# Fitting a nanobody to a patch of mixed charge

How can one binder satisfy positive charges, negative charges and oily side chains that lie close together? That is the problem posed by this site on a pyridoxamine 5'-phosphate oxidase N-terminal domain-containing protein from Candidatus Wolfebacteria.

The target sequence: MNLTEKQKELLNRRKVVALATASKDADPQVTFVEINLVEDDDLVFTDNQMTTARNNILENGKVVLMAFEQDYGYCLKLFGTAQYHTGGERFEYVKHLADNEGFSPRAAVVITIEHVIEFS

The starting nanobody: QVQLVESGGGLVQVGGSLRLSCVVSGSGFRILEYGWYRQAPGKRREMVADILSSGLPDYAGSVKGRFTISRDNAKKTSYLQMNNVKPEDTGVYYCRLITNDEYWGQGTQVTVSS

The target offers basic R13, R14 and K15, acidic E34 and D99, and hydrophobic strand residues V16, F32 and V33. Numbering is sequential along each chain, and every edit is to the binder. All structures and outcomes here are computed, not measured.

## 1. G28R and S53Q

In CDR1, G28 grazes the target's Q49, while S53 in CDR2 hydrogen-bonds to its E34. How do G28R and S53Q together change binding?

They are predicted to erode it, so the starting design stays. The candidate cannot be placed reliably on the target. Either larger side chain might crowd the interface.

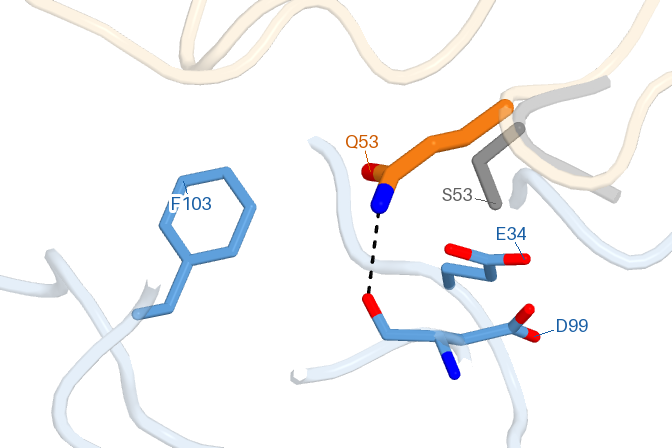
S53Q near target E34, D99 and F103, with the old side chain gray, the new one orange and target residues blue. Only one of the repeated predictions is pictured each time, with dashes for its possible hydrogen bonds; the text counts only contacts that most of the models share.

## 2. G28T and R30Y

Near G28, the binder's R30 forms a salt bridge with target E34, hydrogen-bonds to Q49, D99 and N100, and rests against D99 and F103. Gain, loss or no change from G28T with R30Y?

A predicted loss, again with no dependable binding geometry. Removing a positive charge beside acidic residues is a plausible cause, but G28T may contribute.

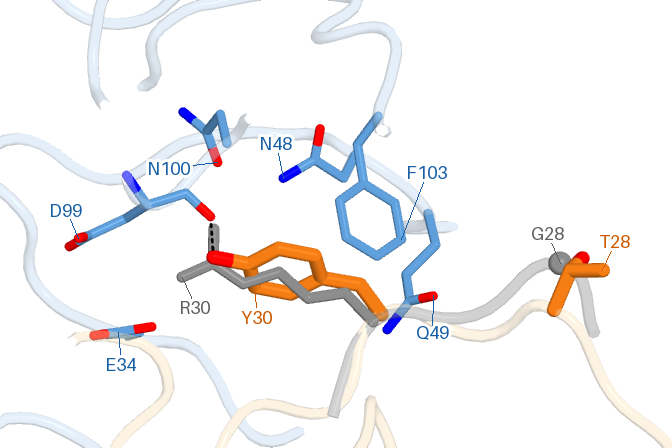
R30Y and G28T, with target E34, Q49, D99, N100 and F103.

## 3. Y59H

Y59 in CDR2 only brushes the target's Q70. Would Y59H compromise the binder's hold?

Unlikely; the modelled hold stays about the same, and Y59 is retained. Histidine makes no lasting contact, suggesting that the tyrosine ring contributes little.

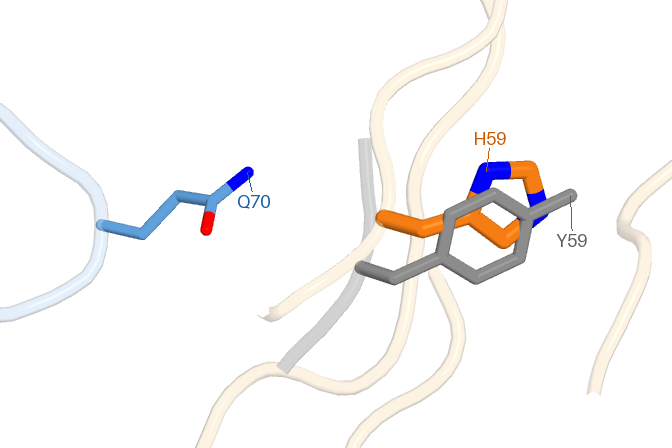
Y59H beside target Q70.

## 4. F29K

F29 in CDR1 lightly touches the target's Q49 and F103. True or false: F29K strengthens binding.

True, predicted binding improves, and K29 is carried forward. Lysine lies against Q49, where a long, flexible chain with a charged tip may suit the polar surroundings better than a ring.

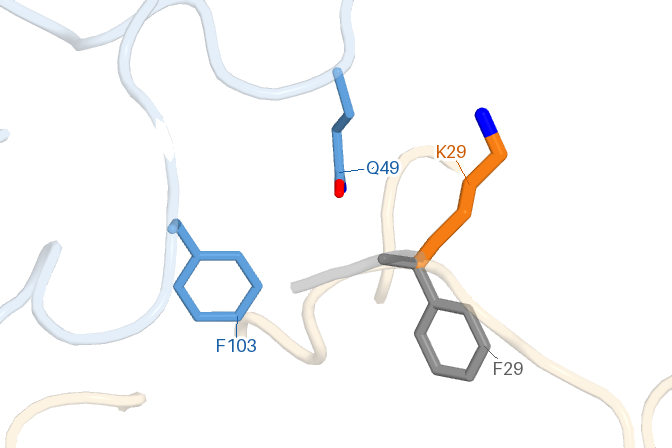
F29K with target Q49 and F103.

## 5. S54N

S54 in CDR2 just reaches the target's D99. Is S54N an improvement over the best design so far?

No, it is predicted to be on par, and serine stays. Asparagine touches D99 just as faintly, so either small polar residue seems acceptable.

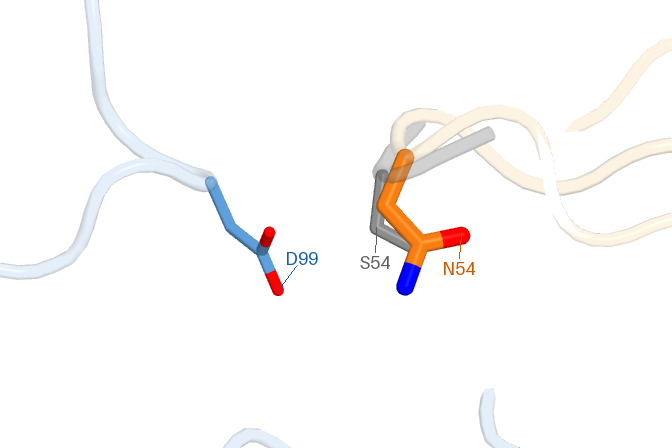
S54N beside target D99.

## 6. N100F

The binder's N100, in CDR3, makes backbone hydrogen bonds with T31 and F32 on a target strand. What does N100F do to binding?

It sharply erodes predicted binding and is dropped. No trustworthy complex emerges. Backbone pairing needs a close approach, which a bulky ring may prevent.

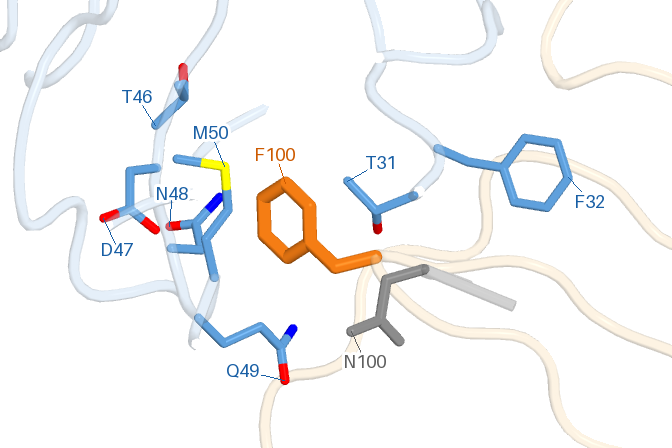
N100F among target T31, F32, N48 and Q49.

## 7. S54Y

S54 still has only its faint contact with target D99. Gain, loss or no change from S54Y?

A computed loss, so serine remains. Tyrosine presses against the target's A98 and D99, but the added contact may cost more than it returns, perhaps by shielding an acid from water.

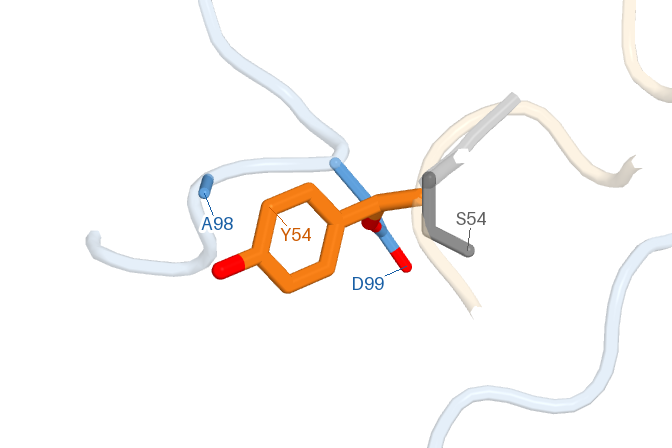
S54Y with target A98 and D99.

## 8. L32G

L32 in CDR1 nestles against the target's V16, F32, V33 and E34. Would L32G compromise the hold?

Yes, the predicted hold is far weaker, and leucine stays. The model finds no convincing placement. Glycine probably leaves a hydrophobic cavity and may also loosen the loop.

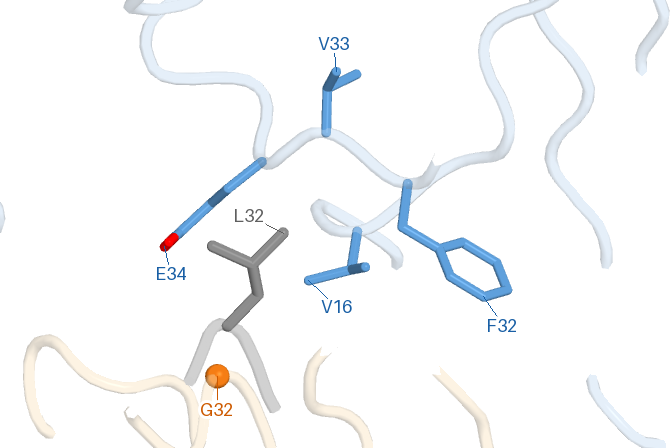
L32G with target V16, F32, V33 and E34.

## 9. E33M and L56R

E33 in CDR1 sits against the target's V16, and L56 in CDR2 skims its N12. True or false: E33M with L56R strengthens binding.

True, computed binding improves, and both edits are kept. M33 maintains the V16 contact and R56 hydrogen-bonds to the target backbone at N12 and R13, although binder L32 loses touch with E34. Methionine plausibly suits valine better than an acid does, and arginine adds hydrogen-bond donors, but their effects cannot be separated.

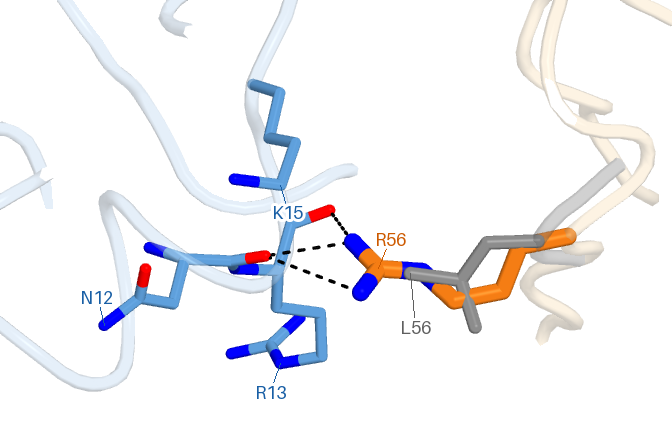
L56R with target N12, R13 and K15.

## 10. K29T

K29 lies along the target's Q49. Is K29T an improvement over the best design so far?

No, it is a predicted step backward, and lysine stays. Threonine scarcely reaches Q49, so the loss may reflect its shorter length or its lack of charge.

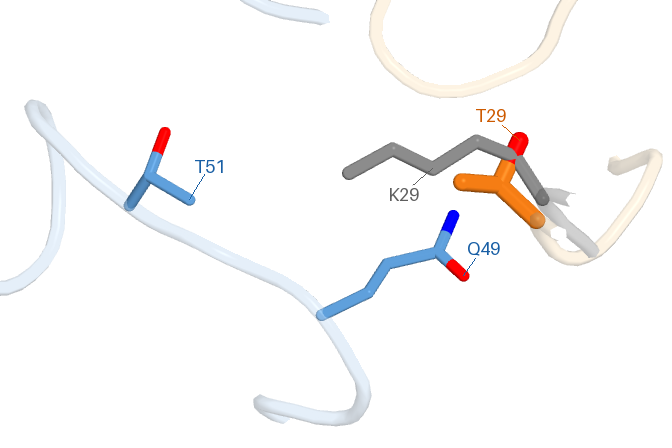
K29T with target Q49 and T51.

## 11. R30K

R30 pairs with the target's E34, hydrogen-bonds to Q49, D99 and N100, and leans on F103. How does R30K change binding?

It boosts predicted binding and joins the design. Lysine preserves these interactions, and binder L32 regains its contact with E34. The slimmer tip may fit more easily, though such similar contacts explain little.

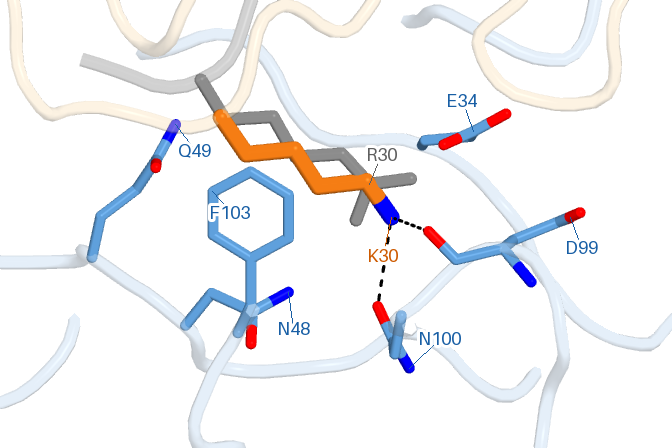
R30K among target E34, Q49, D99, N100 and F103.

## 12. L52V

L52 in CDR2 rests on the target's K15. Gain, loss or no change from L52V?

No real change is predicted, so leucine remains. Valine only grazes V16 and E34. Binder K30 loses its E34 salt bridge, while binder S53, D58 and N100 gain contacts with target E34, R13 and Q49 respectively. These shifts may cancel out.

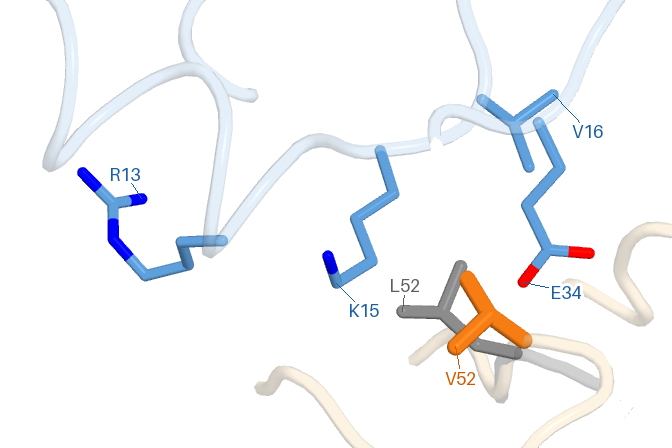
L52V with target K15, V16 and E34.

## 13. D58S

D58 in CDR2 forms a salt bridge with the target's R14. Would D58S compromise the hold?

Unlikely; the expected hold is about the same, and D58 stays. Serine makes only glancing contact with R14 and Q70. The bridge may be dispensable because binder D50 also pairs with R14.

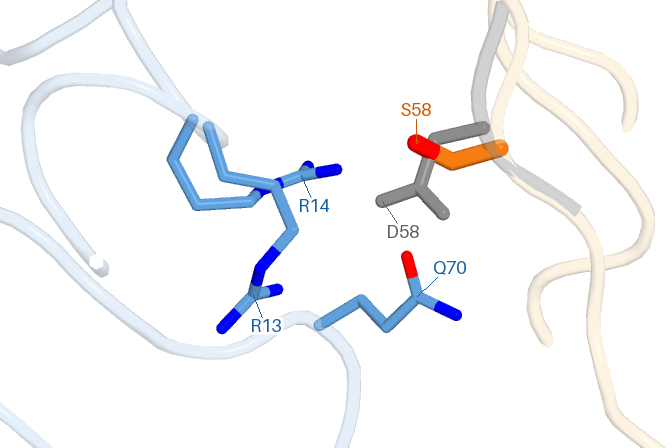
D58S with target R13, R14 and Q70.

## 14. L52E

L52 still rests on target K15. True or false: L52E strengthens binding.

True, modelled binding improves, and E52 is adopted. Glutamate fits against K15 and V16 and hydrogen-bonds to their backbone. Binder K30 gains a salt bridge with D99, S53 a hydrogen bond to D99, and R56 a contact with R13. The carboxylate probably satisfies backbone NH groups that leucine and valine cannot.

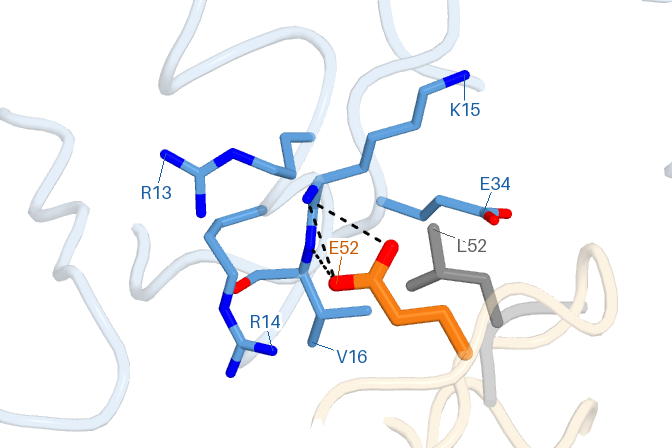
L52E with target R14, K15 and V16.

## 15. E52W

E52 grips the target backbone at K15 and V16. Is E52W an improvement over the best design so far?

No, it is a large predicted step backward, and glutamate stays. Tryptophan touches R14 and V16 but makes no such backbone bonds. Binder M33 loses V16, K30 its salt bridge with D99 and S53 its hydrogen bond there, suggesting that the ring displaces its neighbors.

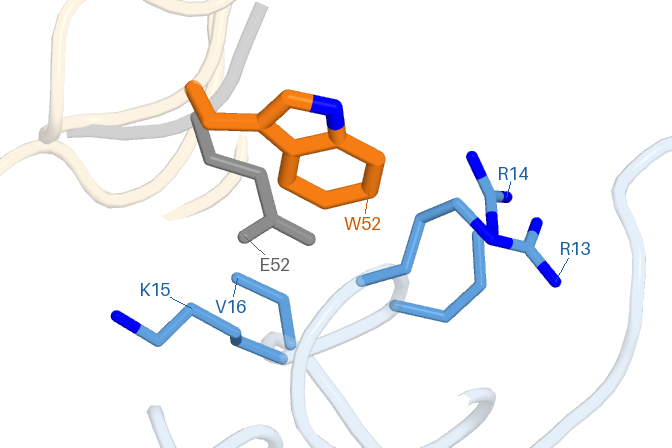
E52W with target R14, K15 and V16.

## 16. K30R and D50W

K30 bridges the target's E34 and D99, while D50 in CDR2 pairs with its R14. What do K30R and D50W together do to binding?

They greatly erode predicted binding, and neither is kept. R30 retains the E34 salt bridge but not the one with D99, and W50 lies against R14 and Q70 with no charge to offer. Binder M33 loses V16, and S53 its D99 hydrogen bond. Arginine has already fared worse than lysine here, so both edits may contribute.

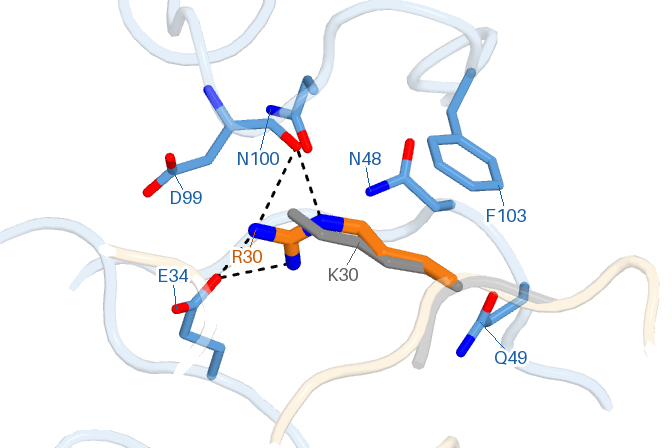
K30R among target E34, Q49, D99, N100 and F103.

## 17. E52Y

E52 again starts out bonded to the backbone of target K15 and V16. Gain, loss or no change from E52Y?

A predicted loss, so E52 remains. Tyrosine touches both residues but hydrogen-bonds to R14 instead. Binder R56 and N100 gain hydrogen bonds to R13 and Q49, yet L32 loses V16, K30 its D99 salt bridge and S53 its D99 hydrogen bond. The new bonds apparently cannot replace those that glutamate supports.

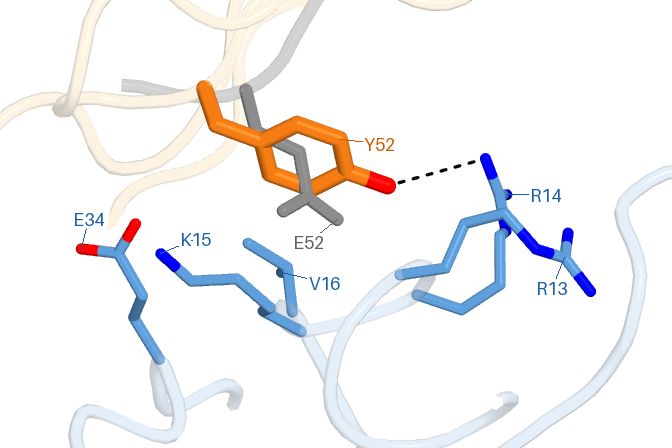
E52Y with target R14, K15 and V16.

## 18. K29H and E52Y

K29 contacts the target's Q49, and E52 binds its backbone at K15 and V16. Would K29H with E52Y compromise the hold?

Yes, the computed hold is far weaker, and both edits are discarded. Y52 bonds to R14 and touches V16, and R56 bonds to the R13 backbone, but the K30 salt bridge and S53 hydrogen bond to D99 disappear. The drop exceeds that from E52Y alone, suggesting an extra cost from histidine. H29 still lies against Q49, so its contacts do not show why.

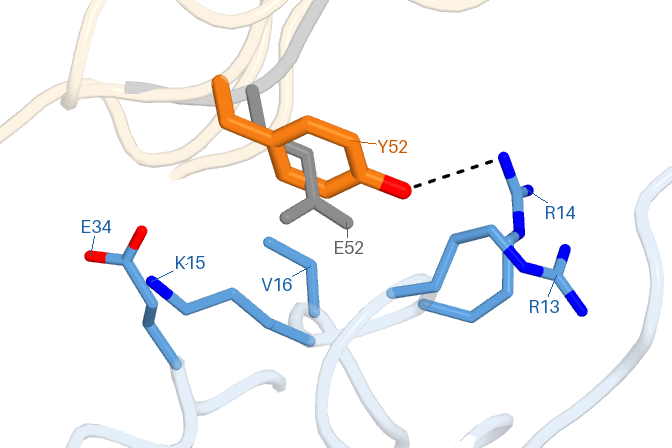
E52Y with target R13, R14, K15 and V16.

## What this target wants

The best design overall is candidate 14, which carries F29K, R30K, E33M, L52E and L56R. It is predicted to bind far better than the start, with a confidently modelled interface.

Its sequence: QVQLVESGGGLVQVGGSLRLSCVVSGSGKKILMYGWYRQAPGKRREMVADIESSGRPDYAGSVKGRFTISRDNAKKTSYLQMNNVKPEDTGVYYCRLITNDEYWGQGTQVTVSS

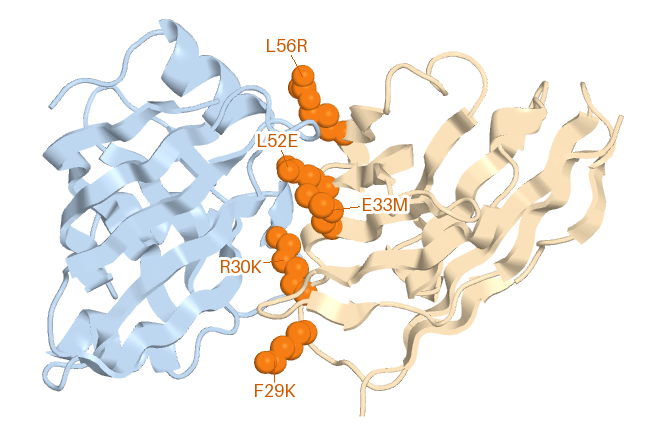
The final complex, with the target pale blue, the binder pale orange and the side chains that differ from the start as orange spheres.

The predictions favor a hydrophobic center ringed by well-placed polar groups. Binder L32 covers the target's V16, F32, V33 and E34, and a compact N100 allows backbone bonding with T31 and F32. Lysine is preferred at binder position 30, between target E34 and D99, and at 29, alongside Q49. At 52, glutamate is favored, probably because it accepts hydrogen bonds from the K15 and V16 backbone.

M33 and R56 are supported only as a pair, and R56 ends up close to the like charge of target R13. Binder D50 and S53 are sensible to keep for their bonds to R14 and E34, though neither is tested alone. Positions 58 and 59 tolerate the edits tried.

The predictions argue against emptying position 32, shortening K29, or putting large aromatic rings at binder positions 52, 54 or 100.